The binder covered a surface of bacterial large ribosomal subunit protein bL21 made mostly of strands and neighboring loops, where nonpolar side chains lie beside a polar group of arginine and glutamine residues. All structures and binding effects described here were computed rather than measured, and may be mistaken.

Target sequence: MFAVIRTGGKQYRVAKDDVIVVEKLAGKEGSAVTFKDVVMSGDGSAVKVGKDLAGLTVTGKLVKTEKGDKVVVFKKRRRNTYRRRRGHRQEESHVQITAIGGQK

Starting design, a 76-residue minibinder: GPPEEGPLSAAEQRAIIRAGEELLRRYEFPDPRKARRMERLIRRYRRNGTLSPEDMDAFIFILADLVEEAERRARQ

Here is the predicted structure of the unmutated complex.
Amino acid sequence: MFAVIRTGGKQYRVAKDDVIVVEKLAGKEGSAVTFKDVVMSGDGSAVKVGKDLAGLTVTGKLVKTEKGDKVVVFKKRRRNTYRRRRGHRQEESHVQITAIGGQK
Amino acid sequence: GPPEEGPLSAAEQRAIIRAGEELLRRYEFPDPRKARRMERLIRRYRRNGTLSPEDMDAFIFILADLVEEAERRARQ
Repeated sequence: MFAVIRTGGKQYRVAKDDVIVVEKLAGKEGSAVTFKDVVMSGDGSAVKVGKDLAGLTVTGKLVKTEKGDKVVVFKKRRRNTYRRRRGHRQEESHVQITAIGGQK
Repeated sequence: GPPEEGPLSAAEQRAIIRAGEELLRRYEFPDPRKARRMERLIRRYRRNGTLSPEDMDAFIFILADLVEEAERRARQ
């Protein structure tokens, strides 16, 4: 059984026990996460979309939230360390999917 | 990084492909690019009996976008 969720402007295909990495979510490590924006689900030979989803949700556990890898500009080679760090690390949440089709 | 994805069963792939075929049969989309790409993936599936994991993910995400577009238009 799988679902497609939309969060942070992106789509993820998920199944139970998958770990996905999404834009930072609120909450403490270990807390439950519910994804209500579900656009598709599939169970064996049956696929549900649109209104056939009947308010289906996807639940998970927030495993951790951390900054992604820092983009370290290699250069530095000058005293203007360059404009080396224009970006910053984006915070990302790791969520383990615990159920598809839980109650709201 | 992307989620770890297990392989879809043959039955799951077939069900997803059927949903795409049904959608394309029922609707014409003003911008045909996604619909045409989905049609090409359907033909590849029919020819090969399966799609690669990458192609299957692309199919699924195109299907989700097109379903959302079709439902939005139905509400007008």

Binder helix 3 supplied most of the starting interface. Its nonpolar residues lay against target residues including V4, V39, M40 and V49, while its acids paired with target R6 and R13. Helix 1 and the loop before it covered target F2, G44 and S45.

## Mutant 1: E71L

Binder E71, in helix 3, rested against target G50 and hydrogen-bonded to the backbone of K51. For the E71L mutant, predicted binding was about the same as for the starting design, which was retained. Leucine lost the hydrogen bond and only grazed G50. Binder E68 gained packing with target V39 but also neared the like-charged D37, so gains and losses may have cancelled.

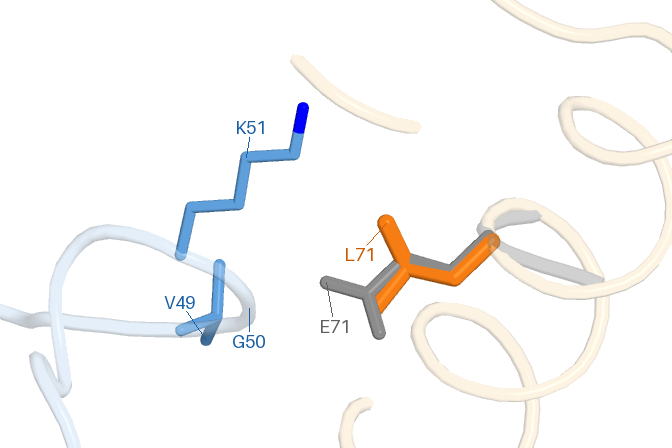
E71L beside target V49, G50 and K51, with the old side chain gray, the new one orange and target residues blue. These views use one predicted model apiece and draw its polar contacts as dashes; the text goes by what most predictions agree on, which may be fewer bonds.

## Mutant 2: D57W/L63F

In binder helix 3, D57 formed a salt bridge with target R13, and L63 lay against target M40. With D57W/L63F applied, binding was predicted to improve, and this became the best design so far.

W57 covered target V4 and Q11, and F63 reached target V49. The pose shifted, bringing binder P7, L8 and S9 to target R13, M40 and G44, respectively, while binder A15 and I16 drew away from target S45 and F2. The larger rings probably buried enough surface to outweigh the lost salt bridge, but neither replacement can be credited alone.

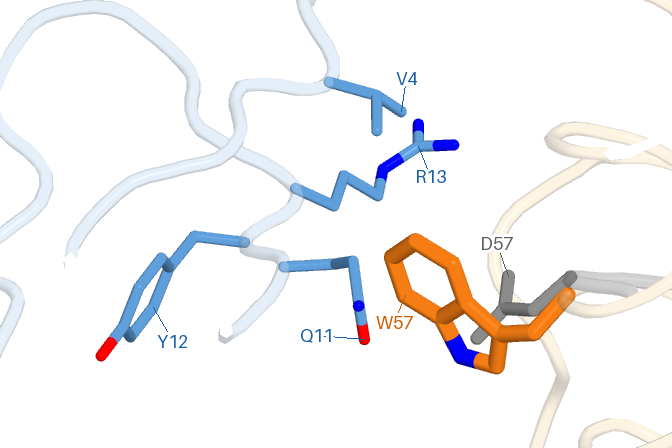
D57W near target V4, Q11, Y12 and R13, with the old binder laid onto the new pose.

## Mutant 3: A15G/E71M

Binder A15, in helix 1, brushed target S45, while E71 lay against target G50 and K51 and bonded to the K51 backbone. The computed effect of A15G/E71M was strongly unfavorable for binding, and the pair was dropped. The binder could not be placed reliably. Glycine may have loosened helix 1, and methionine cannot supply glutamate's hydrogen bond, but their effects were not separated.

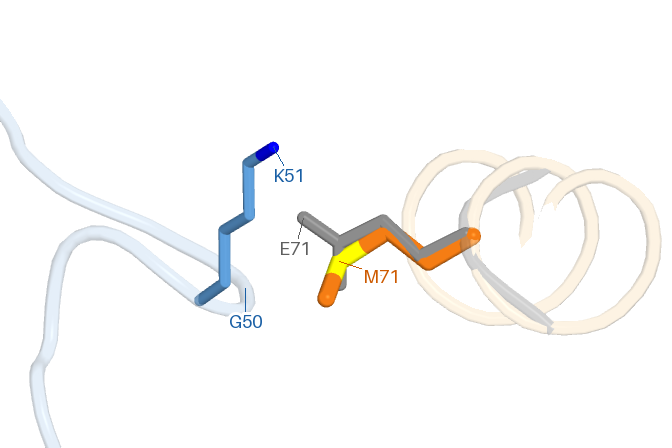
E71M near target G50 and K51, with the mutant laid onto the earlier design's pose.

## Mutant 4: I60W

Binder I60, in helix 3, sat against target M40. The complex bearing I60W was predicted to be far looser than with the best design so far, so isoleucine stayed. No dependable arrangement of the chains emerged. Tryptophan was plausibly too bulky for the space between the helix and the target's strands.

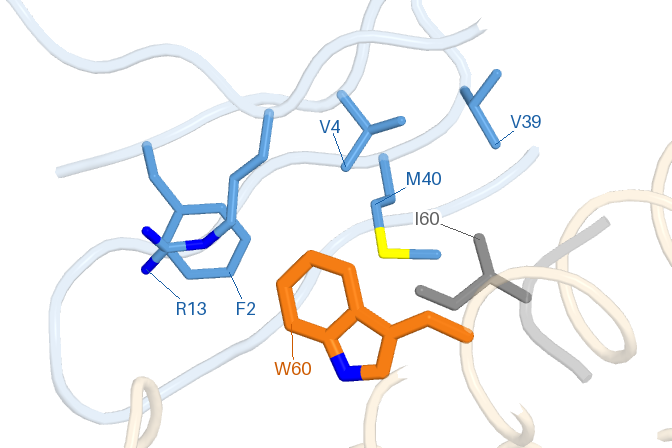
I60W among target F2, V4, R13, V39 and M40.

## Mutant 5: E12I

Binder E12, in helix 1, touched target F2, G44, S45 and V47 and hydrogen-bonded to the G44 backbone. When E12I was introduced, the modelled complex was much weaker, and the replacement was discarded. The binding geometry became uncertain. Isoleucine offers nonpolar surface but no side-chain hydrogen bond, suggesting that glutamate's polar tip or its reach mattered.

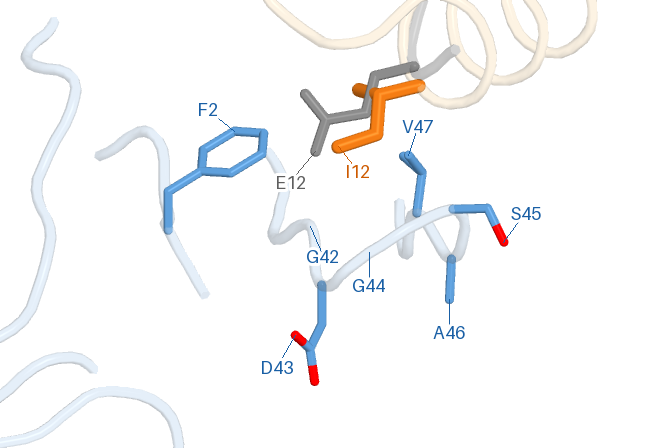
E12I with target F2 and the stretch from G42 to V47.

## Mutant 6: I16Q

Binder I16, in helix 1, contacted target M40 and V47. In the presence of I16Q, predicted binding was greatly diminished, and I16 was kept. The mutant had no trustworthy position on the target. Burying a polar amide against two nonpolar side chains would probably cost hydrogen bonds to water without replacing them.

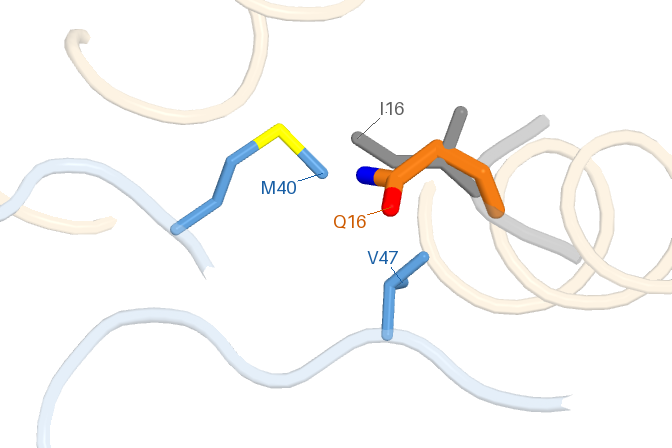
I16Q beside target M40 and V47.

## Mutant 7: E71L

This replacement returned on the D57W/L63F background, where binder E71 touched target G50 and K51 and bonded to the latter's backbone. The E71L mutant was predicted to bind worse and was set aside. Leucine made only glancing contact with K51, and a new hydrogen bond from binder E12 to the target D43 backbone apparently did not compensate. A replacement that was neutral in one background thus carried a cost in another.

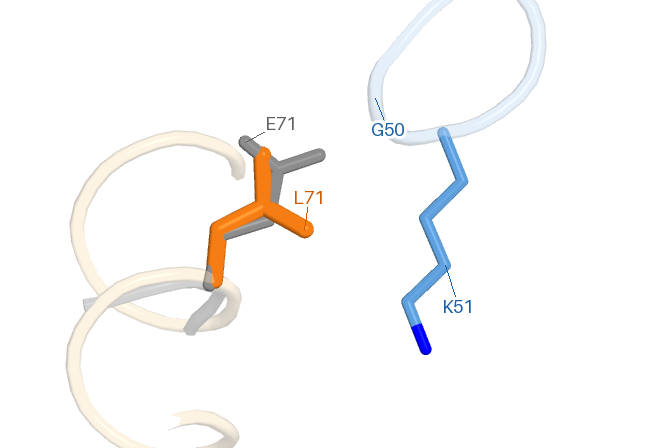
E71L near target G50 and K51, with the old binder laid onto the new pose.

## Mutant 8: L8A

Binder L8, in the loop before helix 1, lay against target F2 and M40. With L8A applied, computed binding was reduced, so leucine remained. Alanine kept no consistent contact, probably because it was too short to reach this nonpolar patch. Binder F63 gained contact with M40 without making up the loss.

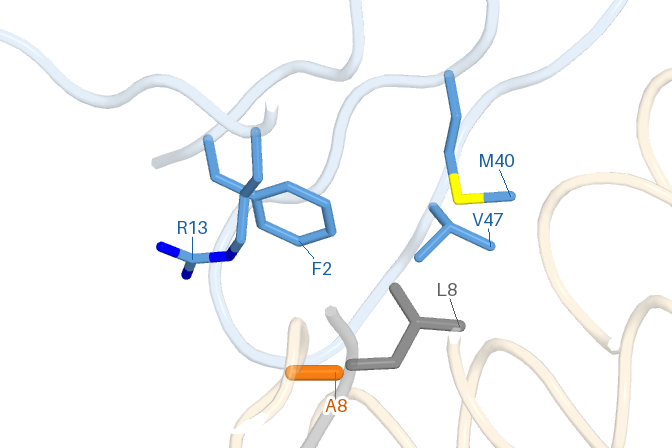
L8A with target F2, R13, M40 and V47.

## Mutant 9: E12G

E12G removed the binder side chain that met target F2, G44, S45 and V47 and bonded to the G44 backbone. Its predicted effect was unfavorable, and it was not kept. The binder's placement was unresolved. Both the missing contacts and glycine's poor fit to a helix could have contributed.

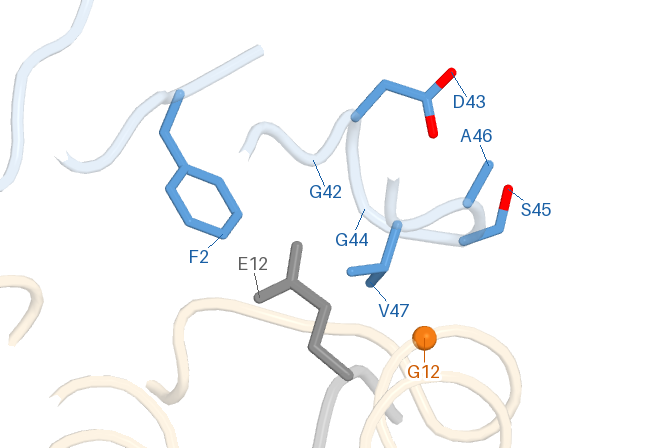
E12G with target F2 and residues G42 through V47.

## Mutant 10: A11H

Binder A11, in helix 1, rested on target S45. The complex bearing A11H was expected to be looser than with the best design so far, and alanine stayed. Histidine only skimmed target G44 and S45, suggesting that this loop offered no pocket for the larger ring.

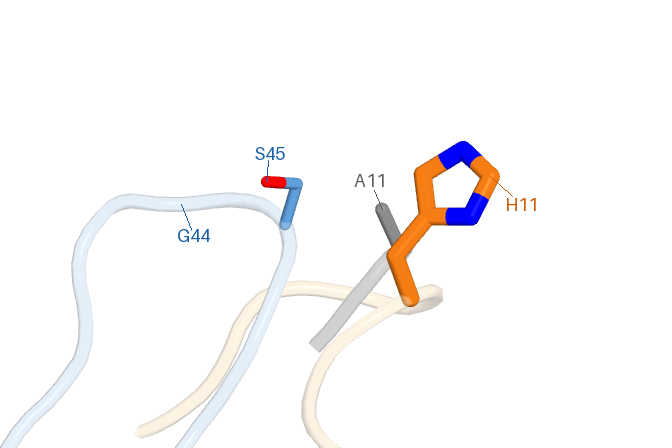
A11H beside target G44 and S45.

## Mutant 11: E12M

E12M put a flexible, uncharged side chain where binder E12 met target F2, G44, S45 and V47. When it was introduced, the predicted complex was weaker, and glutamate was retained. No convincing bound structure was obtained. Since methionine roughly preserves glutamate's length, the missing carboxylate was the likeliest explanation shared with isoleucine and glycine.

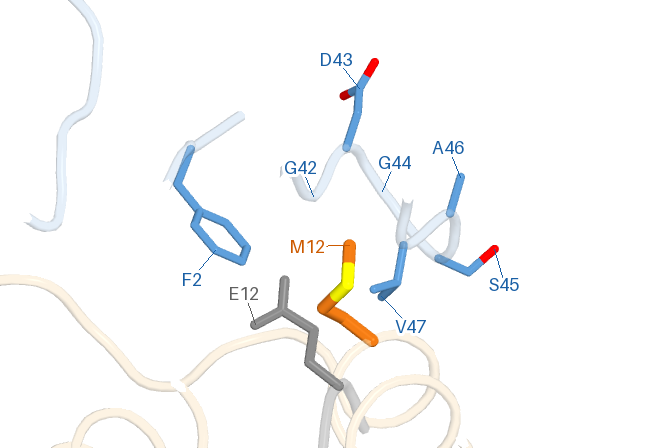
E12M with target F2 and the G42 to V47 segment.

## Mutant 12: L23F

Binder L23, in helix 1, had no persistent contact with the target. In the presence of L23F, modelled binding was enhanced, making this the best design so far.

F23 had no persistent contact either, but the pose shifted. Binder L8 moved from target M40 to R13, binder A15 and I16 regained target S45 and F2, and binder S9 and A11 lost their hold on target G44 and S45. Binder E12 now formed a salt bridge with target R13. The ring may have acted indirectly, by altering packing within the binder.

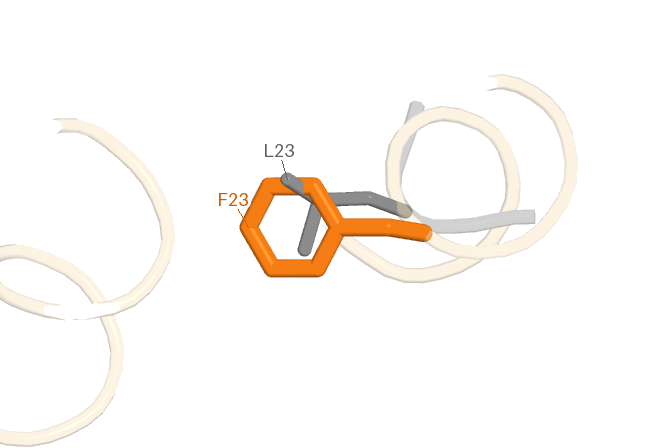
L23F, with the old binder laid onto the new pose and no target residue close enough to draw.

## Mutant 13: E12T

Binder E12 lay against target F2 while pairing with R13. For the E12T mutant, predicted binding was far worse, and it was rejected. Threonine bonded to the target G44 backbone, but the salt bridge was gone. In the shifted pose, binder I16 lost target M40 and binder W57 lost target Q11 and Y12, although binder D65 gained bonds to target R6 and Q11. A short, neutral side chain seemed unable to substitute for the acid.

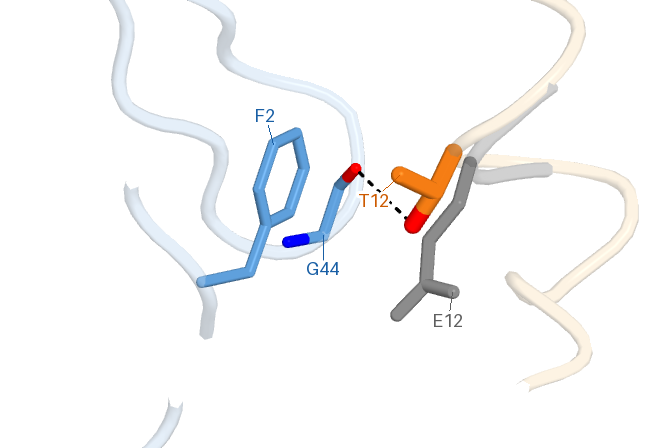
E12T near target F2 and G44, with the old binder laid onto the new pose.

## Mutant 14: G6N

Binder G6, in the opening loop, made no stable target contact. The computed effect of G6N was favorable for binding, and it was carried forward. Asparagine made no stable contact either, so the contacts did not explain the gain. Replacing glycine might have reduced the loop's flexibility.

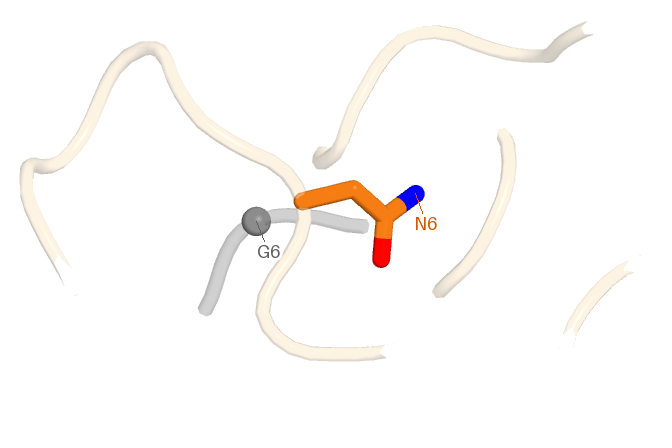
G6N, with no target residue near enough to be shown.

## Mutant 15: D65S

Binder D65, in helix 3, had bonded to target R6 and Q11 at the start but had no lasting partner in the best design so far. The complex bearing D65S was predicted to be looser, so aspartate stayed. Serine also lacked a target partner, leaving the loss unexplained by contacts. Longer-range attraction to the target's arginines was one possibility.

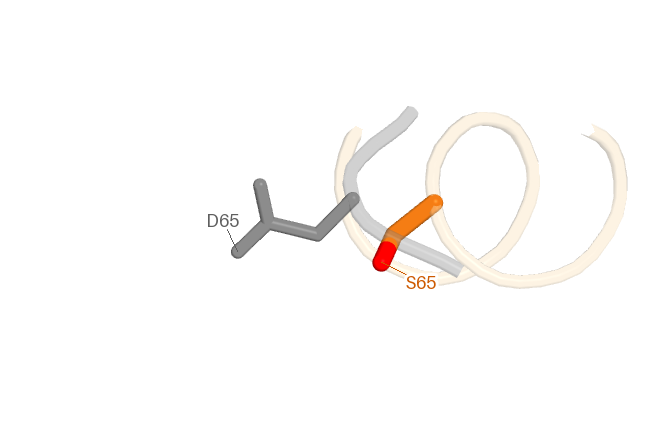
D65S, with no target residue within drawing range.

## Mutant 16: E12T/D65S

Binder E12 touched target F2 and paired with R13, while D65 had no regular contact. When E12T/D65S was introduced, the modelled complex was much weaker, and neither replacement was kept. T12 still touched F2 and bonded to the target G44 backbone, S65 remained unengaged, and binder I16 gained target V47. The lost salt bridge probably contributed, though each replacement had also been unfavorable alone.

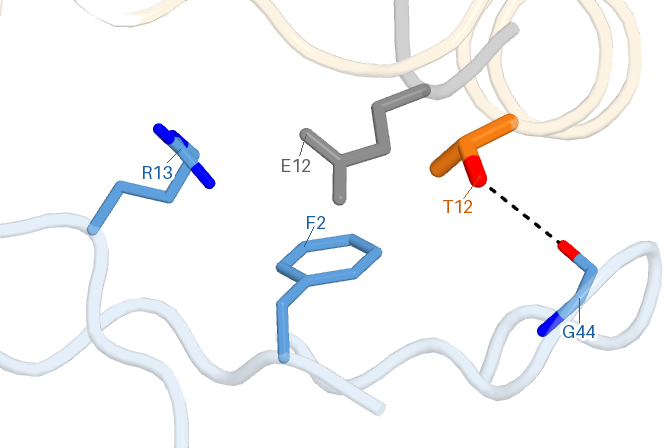
E12T with target F2, R13 and G44.

## Mutant 17: A11V

Binder A11 no longer had a consistent target contact. In the presence of A11V, predicted binding appeared essentially unaffected, and the best design so far was unchanged. Valine just brushed target G44. Like histidine earlier, it seemed to find little to pack against.

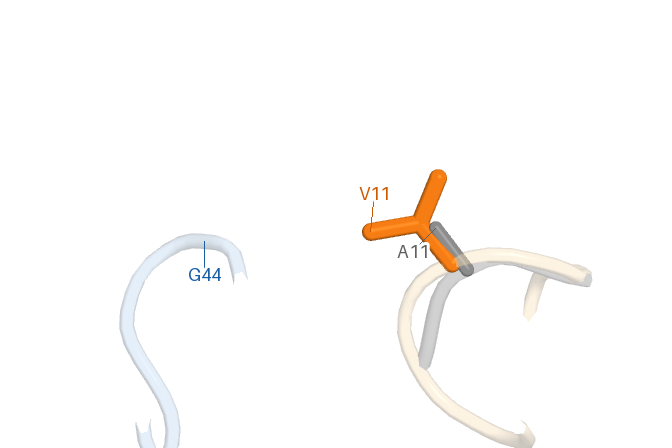
A11V beside target G44.

## Mutant 18: W57N

Binder W57 spread across target V4, Q11, Y12 and R13. The W57N mutant was computed to bind worse, and tryptophan was retained. Asparagine hydrogen-bonded to Q11 through both backbone and side chain but gave up the broad packing. This single replacement suggested that the ring's coverage was worth more than those polar bonds.

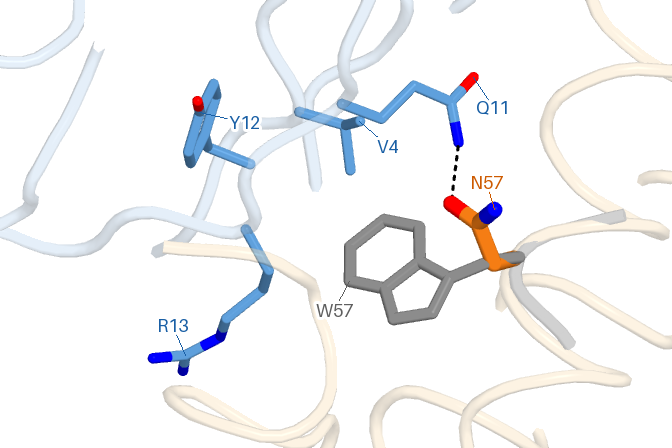
W57N with target V4, Q11, Y12 and R13.

## Mutant 19: L8F

Binder loop residue L8 rested against target R13. With L8F applied, binding was predicted to be enhanced, and the replacement was kept. F8 reached target V4 as well as R13. Binder I60 gained target V4 and binder F61 gained target R6 and V39, while binder A64 left V39 and E68 lost its salt bridge to R6. The wider packing probably outweighed these losses, consistent with the cost of shrinking this position to alanine.

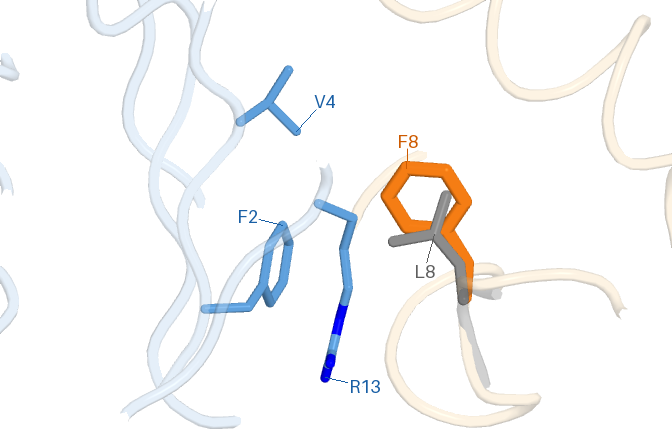
L8F with target F2, V4 and R13.

## What the predictions favored

The best design overall carried G6N/L8F/L23F/D57W/L63F. It was predicted to bind far better than the starting design, with a confidently modelled interface.

Final sequence: GPPEENPFSAAEQRAIIRAGEEFLRRYEFPDPRKARRMERLIRRYRRNGTLSPEDMWAFIFIFADLVEEAERRARQ

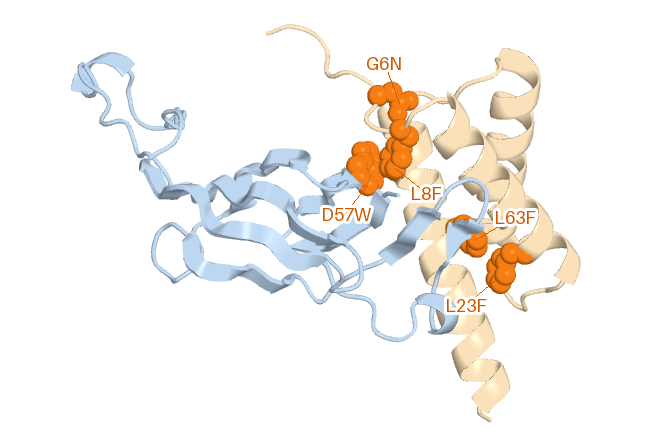
The final complex, with the target pale blue, the binder pale orange and side chains that differ from the start as orange spheres.

The predictions favored broad aromatic and nonpolar coverage of the target's strands. Binder F8, W57, I60 and F61 converged on target V4, with the rings also covering R6, Q11, Y12 and R13. Binder I16, I60 and F63 shared target M40, while F63 and V67 met target V49. Support for F61 and V67 was structural only, since neither was varied.

Two binder glutamates were preferred alongside this packing: E12, against target F2 and paired with R13, and E71, bonded to the target K51 backbone. Binder N6, F23 and D65 were also favored despite lacking steady contacts, for reasons that remained uncertain.

The predictions argued against removing the acid at binder position 12, shrinking 8 or 57, making 16 polar, or placing tryptophan at 60. Added bulk at 11 brought no benefit, so a small side chain there was sufficient.